Biochemist: Which surface of the target does this minibinder cover? The target is a winged helix-turn-helix transcriptional regulator from Actinomycetes.

Target: MTDLTPEPAAVPDLDLPTEAQVVVAVTTLALLADPTRLRVLWLLARGDREVSALSALTGASASATSQHLAKLRLAGLVSMRKDGRSHVYSARGAHVRALVDEALYYADHRVSGEPDHQ

Starting binder: DRASSAREEVNIALGLAPFLNSDDDDNEAFLEQLAQALDLIKQKGLSASALRMVKRTLREVASEFSDDPEIYRRFLRVIRRAFRKYQ

Predicted structure:
């Protein structure tokens, strides 16, 4: 009594992301899952700003804005430089800016109902 | 050093994750959650240079709270306690 069922074909090798890449990516996306932090990053993608400007533009208090910036600084998504007594914040690099832009472009397509062919 | 940098990024991200998702309504809660996150980061075994970088970043962040001297002193105390043996 012999079973002649063929073995499944081998799956081609896939170039999967590393565990390190997945952990950092998931943490980064979780950080963006806050409406105020998303707005802060979007504003910093368009220009360097101080806490007072970010607070005014988002409507968050200065304290809440500073807490969001602390989280973004520790996660490596923003950088800070001193300009005299002022602390000026920037989005850290082109990849952070692109990530925020793509998230909002995708959301715009979903809200408008237009397909991704354009 | 690239492998060391990638490992350090992973360990910082893992330690911060609970802190990053919390809703912070006041500075006292924020500082308690930060202290907990720093304990988790230390458990991941970062290099001395990575810990110094985190400490320097935290001292810069703490300066944004300097117009409330009580919170600022507590912030600096959190930093000192977390990094006592890496001075």
């Amino acid at each position: 009594m012999t079973d002649l069922t063929p073995e499944p074909a081998a799956v081609p090798d896939l170039d999967l992301p590393t565990e390190a890449q997945v952990v950092v990516a998931v943490t980064t996306l979780a950080l963006l899952a806050d409406p105020t932090r998303l707005r802060v990053l979007w504003l910093l993608a368009r220009g360097d700003r101080e806490v007072s400007a970010l607070s005014a533009l988002t409507g968050a208090s200065a304290s809440a804005t500073s807490q969001h910036l602390a989280k973004l600084r520790l996660a490596g998504l923003v950088s800070m430089r001193k300009d005299g007594r002022s602390h000026v914040y920037s989005a850290r690099g082109a990849h952070v800016r692109a990530l925020v832009d793509e998230a909002l472009y995708y959301a715009d397509h979903r809200v408008s109902g237009e397909p991704d062919h354009q | 050093d690239r492998a060391s940098s990638a490992r350090e990024e992973v360990n910082i991200a893992l330690g911060l994750a609970p802190f990053l998702n919390s809703d912070d309504d006041d500075n006292e809660a924020f500082l308690e959650q930060l202290a907990q996150a720093l304990d988790l980061i230390k458990q991941k075994g970062l290099s001395a240079s990575a810990l110094r970088m985190v400490k320097r970043t935290l001292r810069e962040v703490a300066s944004e709270f300097s117009d409330d001297p009580e919170i600022y002193r507590r912030f600096l105390r959190v930093i000192r306690r977390a990094f006592r043996k890496y001075q």

Structural biologist: A mostly helical face, including a nonpolar stretch from A20 to L31, charged D34 and R37, a helix from S63 to A75, and H87 and Y89 on a strand. All structures and binding effects here are computed and would need testing by experiment.

Biochemist: What does L14→R do in the binder's first helix?

Structural biologist: Predicted binding is about unchanged. Arginine keeps leucine's contact with target V23 and adds a salt bridge to target E19, without evident benefit. We keep the starting design.

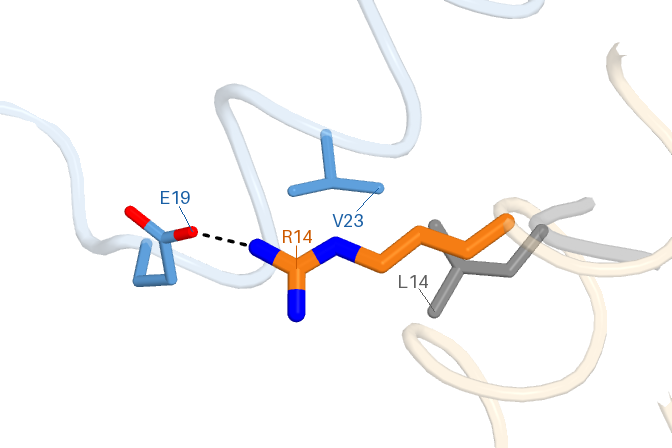
L14→R beside target E19 and V23, with the old side chain gray, the new one orange and target residues blue. Only one of the repeated predictions is pictured each time, with dashes for its possible hydrogen bonds; a bond that most other predictions lack is treated as absent in the text.

Biochemist: And N27→D, in the second helix?

Structural biologist: It scores level with the start and isn't kept. Either side chain hydrogen-bonds to target S63 and Q67, though the variant loses binder D24's salt bridge to target K71.

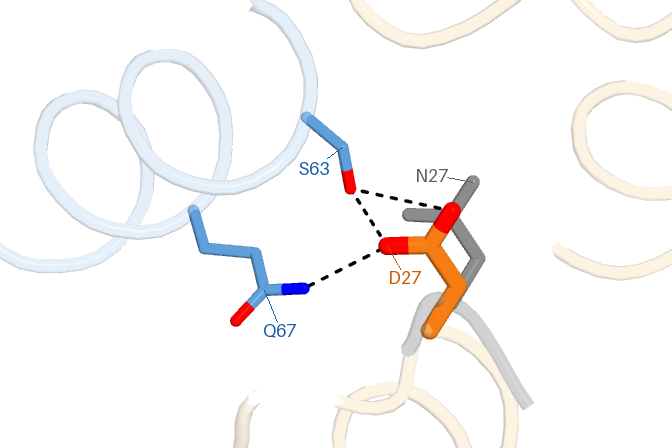
N27→D with target S63 and Q67.

Biochemist: What about L20→E, D24→H and L34→D together?

Structural biologist: A large predicted loss, with no reliable bound arrangement. Binder L20 originally rests against target L31 and K71, so a charge there may be costly. But D24's salt bridge is also removed, and the causes can't be separated.

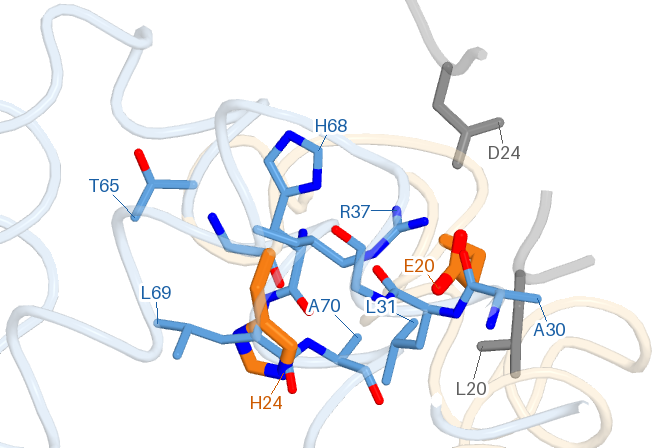
L20→E and D24→H overlaid on the earlier pose, near target L31, R37 and H68.

Biochemist: How do F19→W, L20→N, D26→Q and L34→A fare?

Structural biologist: This variant is predicted to bind far more weakly and cannot be placed with confidence. Binder F19 lies against target K71 and L74 in the starting design. Enlarging it while making L20 polar could spoil that packing.

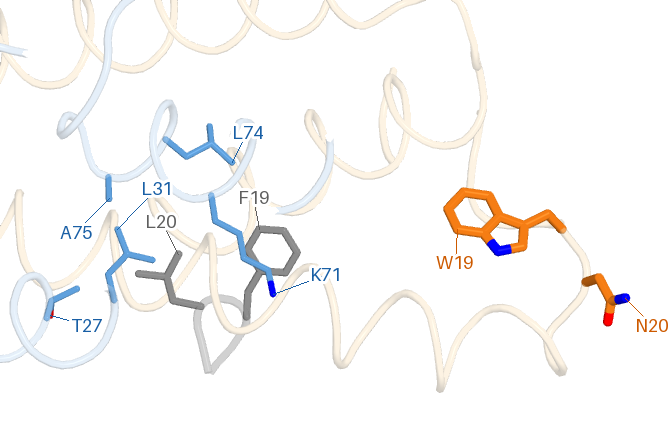
L20→N and F19→W overlaid on the earlier pose, near target L31, K71 and L74.

Biochemist: Take N21→S, D25→T and D26→S, around the binder's first loop.

Structural biologist: A predicted gain, making this the best design so far. S21 settles against target A30, which asparagine only grazed, and T25 makes a new backbone hydrogen bond with target Q67. S26 stays peripheral. Shedding two charges from an acidic loop may also help, although binder D24 loses its salt bridge and L16 its contact with target L74.

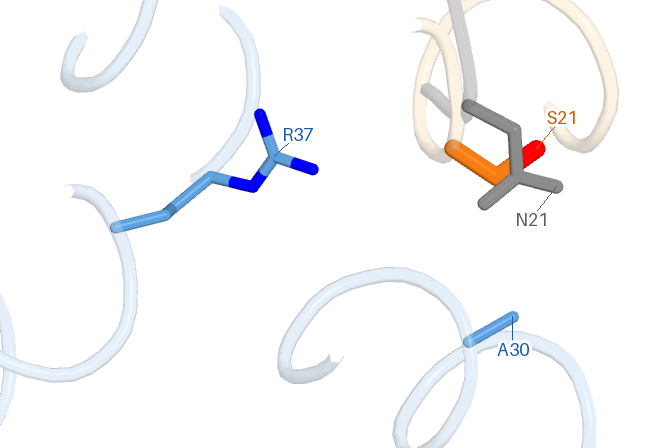
N21→S with target A30 and R37.

Biochemist: On that background, what of S22→T, T25→S and F65→Y?

Structural biologist: It is a poorer predicted binder, so we drop it. The loop's hydrogen bonds to target K71 and Q67 survive. In the third helix, however, tyrosine touches target S66 where phenylalanine also reached Q67, and binder L20 leaves target A75. Reduced packing may explain the result.

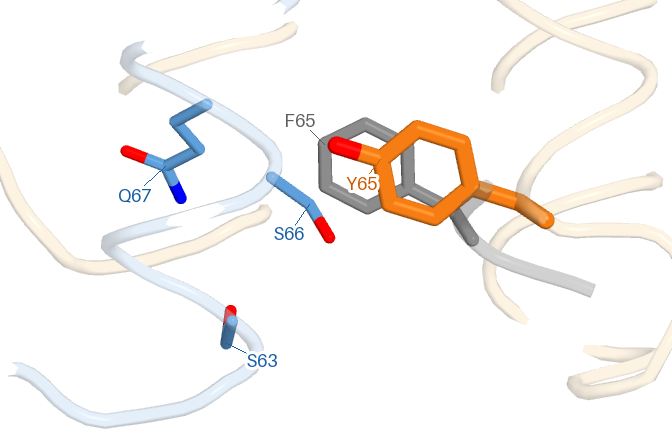
F65→Y with target S63, S66 and Q67.

Biochemist: And F19→D, N27→W, E60→W and E64→H?

Structural biologist: They score far below the best design so far, with no dependable pose. The original residues all engage the target: F19 packs against K71, N27 hydrogen-bonds to S63 and Q67, E60 pairs with R73, and E64 hydrogen-bonds to H87 and Y89. Disturbing all four may be too much.

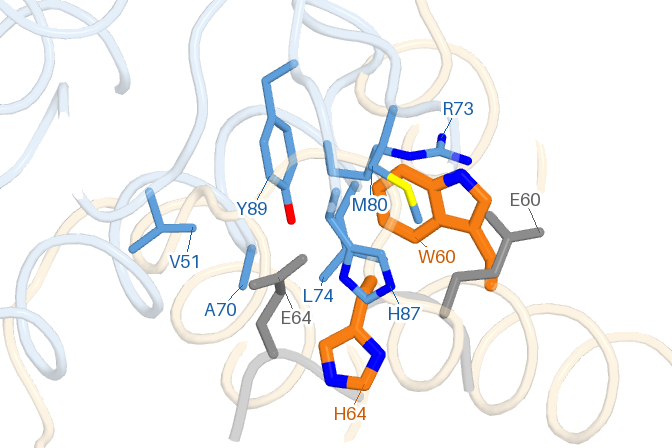
E64→H and E60→W overlaid on the earlier pose, near target R73, H87 and Y89.

Biochemist: What happens with V10→A, S63→H, E64→S and F65→K in the binder?

Structural biologist: A large predicted loss, and the placement is uncertain. Alanine offers less surface than valine to target A20 and V23, serine may not reach the target's strand, and lysine puts a charge where a ring packed. Any could contribute.

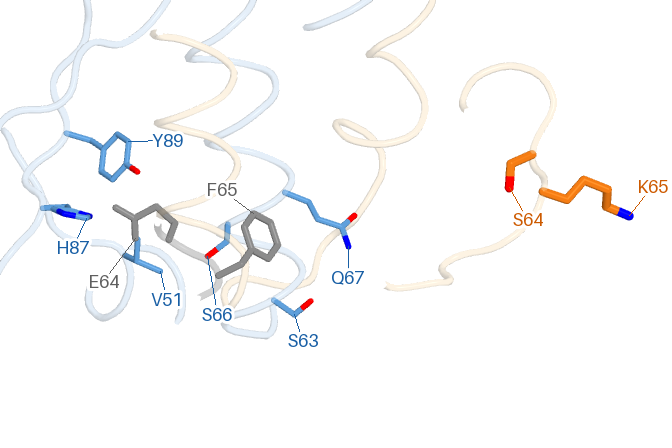
E64→S and F65→K overlaid on the earlier pose, near target S66, Q67, H87 and Y89.

Biochemist: Suppose V10→A comes with F19→Y and L58→D.

Structural biologist: That is a far poorer predicted binder, again lacking a convincing pose. Binder L58 normally touches target L74, an unpromising neighbor for a carboxylate, though the other mutations also alter contact residues.

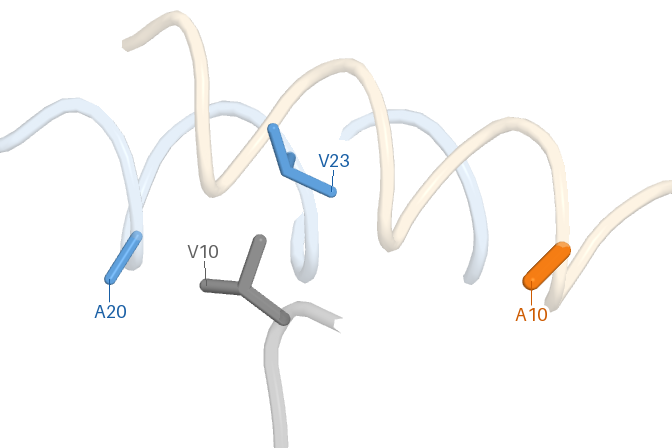
V10→A overlaid on the earlier pose, beside target A20 and V23.

Biochemist: And L20→Q, S21→D, L58→K and V61→Y?

Structural biologist: The variant is predicted to bind much more weakly, and its position is unresolved. Both leucines give way to polar residues, while tyrosine may crowd the spot where valine meets target A70 and R73.

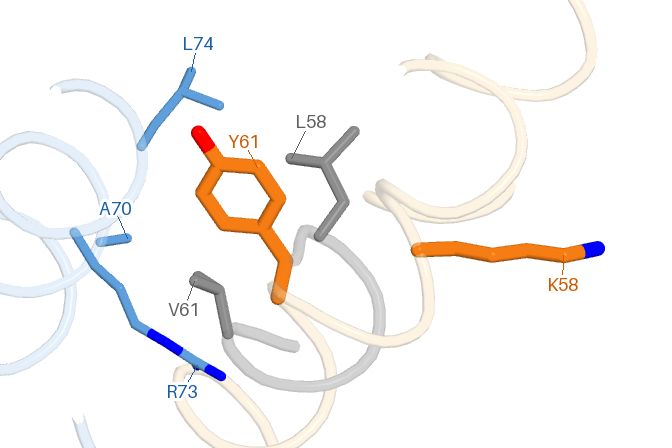
V61→Y and L58→K with target A70, R73 and L74.

Biochemist: How about L58→F, S63→E and F75→V?

Structural biologist: A predicted loss, which the contacts don't clearly explain. Phenylalanine still meets target L74, glutamate gains a salt bridge to target K82, and binder position 75 has no consistent target contact. Neighboring packing shifts both ways.

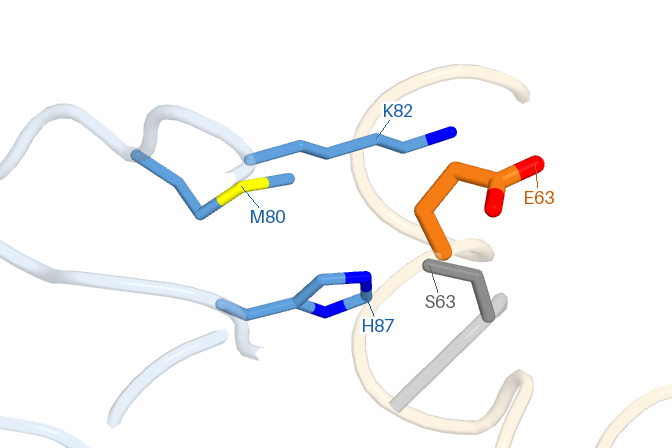
S63→E with target M80, K82 and H87.

Biochemist: What does D23→H do in the first loop?

Structural biologist: It is predicted to bind much more tightly and becomes the best design so far. The aspartate sat near target D34, negative against negative. Histidine instead hydrogen-bonds to D34 and packs against it, so repulsion probably gives way to attraction. Binder S21 also gains a backbone hydrogen bond with target R37, while E60 loses its salt bridge to target R73.

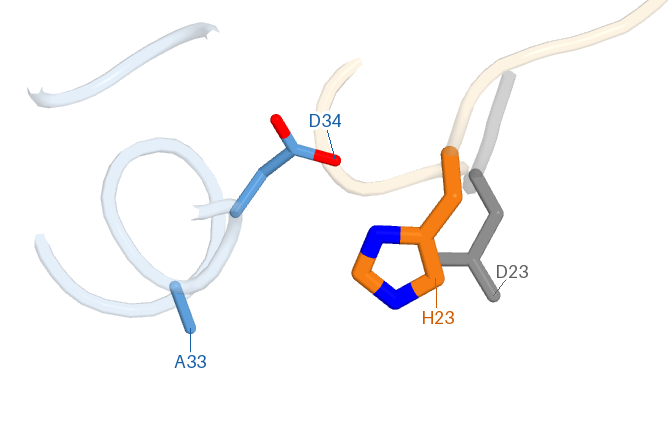
D23→H with target A33 and D34.

Biochemist: From there, what about V10→L, S26→Q and F30→Y?

Structural biologist: A large predicted loss. Tyrosine keeps the ring's packing on target Q67 and K71 and adds a hydrogen bond to Q67's backbone, while Q26 remains marginal. But L10 only brushes target V24, abandoning A20 and V23, and binder L20 and S21 lose their backbone bonds with target R37. The first helix may sit less well.

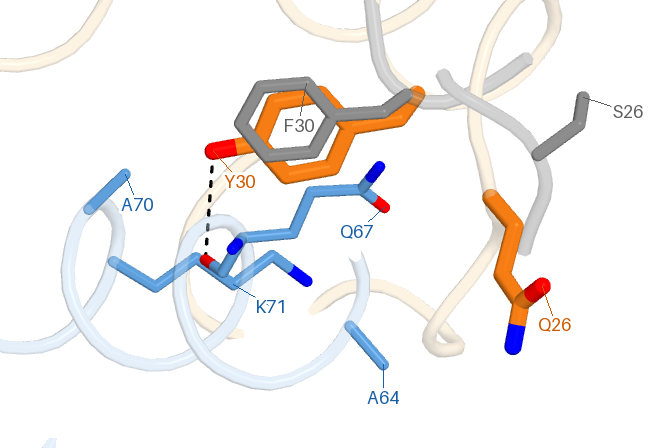
F30→Y and S26→Q with target A64, Q67 and K71.

Biochemist: And L14→Y, S21→E and E64→V?

Structural biologist: Predicted binding stays about level, so they aren't adopted. Y14 still touches target V23, and E21 preserves serine's contacts with target A30 and R37. V64 gives up glutamate's salt bridge to target R73 and hydrogen bond to Y89, but packs against L69, A70 and Y89, perhaps compensating.

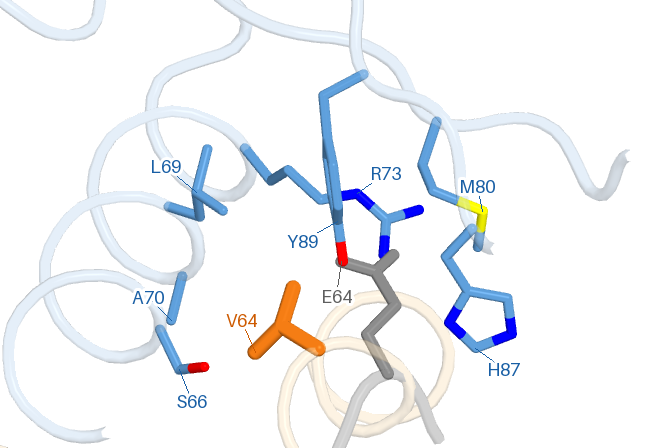
E64→V with target L69, A70, R73 and Y89.

Biochemist: What comes of E9→M, T57→A, S63→E and D68→E?

Structural biologist: They score above the best design so far and are carried forward. Two previously unengaged positions reach the target: M9 packs against V24, and the longer E68, in a loop, hydrogen-bonds to target S63. Binder A57 and E63 make only glancing contact. The new contacts plausibly help, but no mutation is isolated.

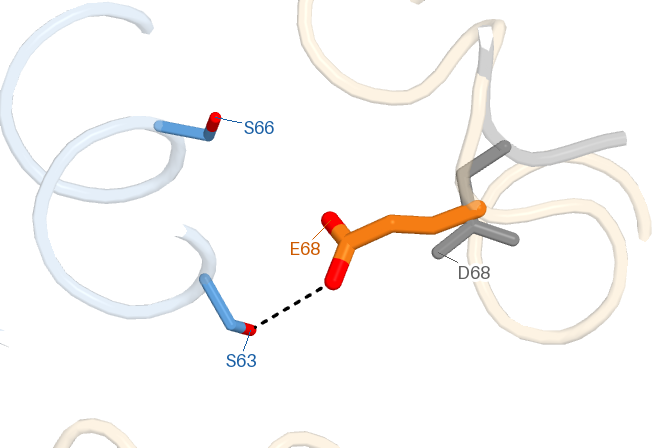
D68→E with target S63 and S66.

Biochemist: And E60→S, in the third helix?

Structural biologist: No appreciable predicted change, and it isn't kept. Serine hydrogen-bonds to target R73, which glutamate by now scarcely touches, yet that brings no apparent advantage.

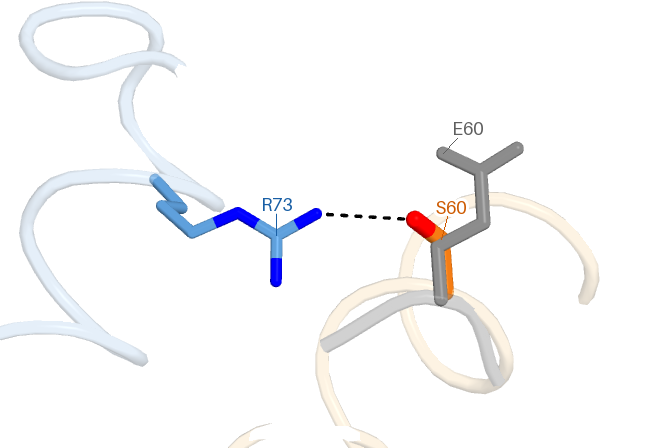
E60→S with target R73.

Biochemist: Which design comes out best overall?

Structural biologist: The one carrying E9→M, N21→S, D23→H, D25→T, D26→S, T57→A, S63→E and D68→E. It is a far better predicted binder than the start, with a confidently modelled interface.

Final binder: DRASSAREMVNIALGLAPFLSSHDTSNEAFLEQLAQALDLIKQKGLSASALRMVKRALREVAEEFSDEPEIYRRFLRVIRRAFRKYQ

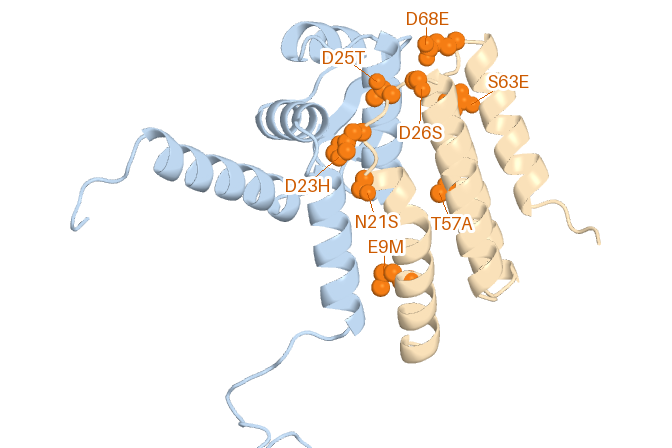
The final complex, with the target pale blue, the binder pale orange and side chains that differ from the start as orange spheres.

Biochemist: So what does this target want from a binder?

Structural biologist: Most clearly, the predictions favor histidine over aspartate at binder position 23, facing target D34. They also favor retaining nonpolar side chains: M9 and V10 against the target's A20 to V24 stretch, and F19, L20, F30, L58, V61 and F65 along its S66 to L74 helix. That evidence comes from combined mutations, so individual contributions are uncertain.

Around this packing, binder residues 20 to 22 make backbone bonds with target R37 or K71, while polar T25, N27 and E68 engage target Q67 or S63. Binder positions 14, 21, 60 and 64 tolerate some variety. The predictions argue against a negative charge beside target D34, against charged or polar replacements for the packing leucines, and against assuming that an extra salt bridge or hydrogen bond must help.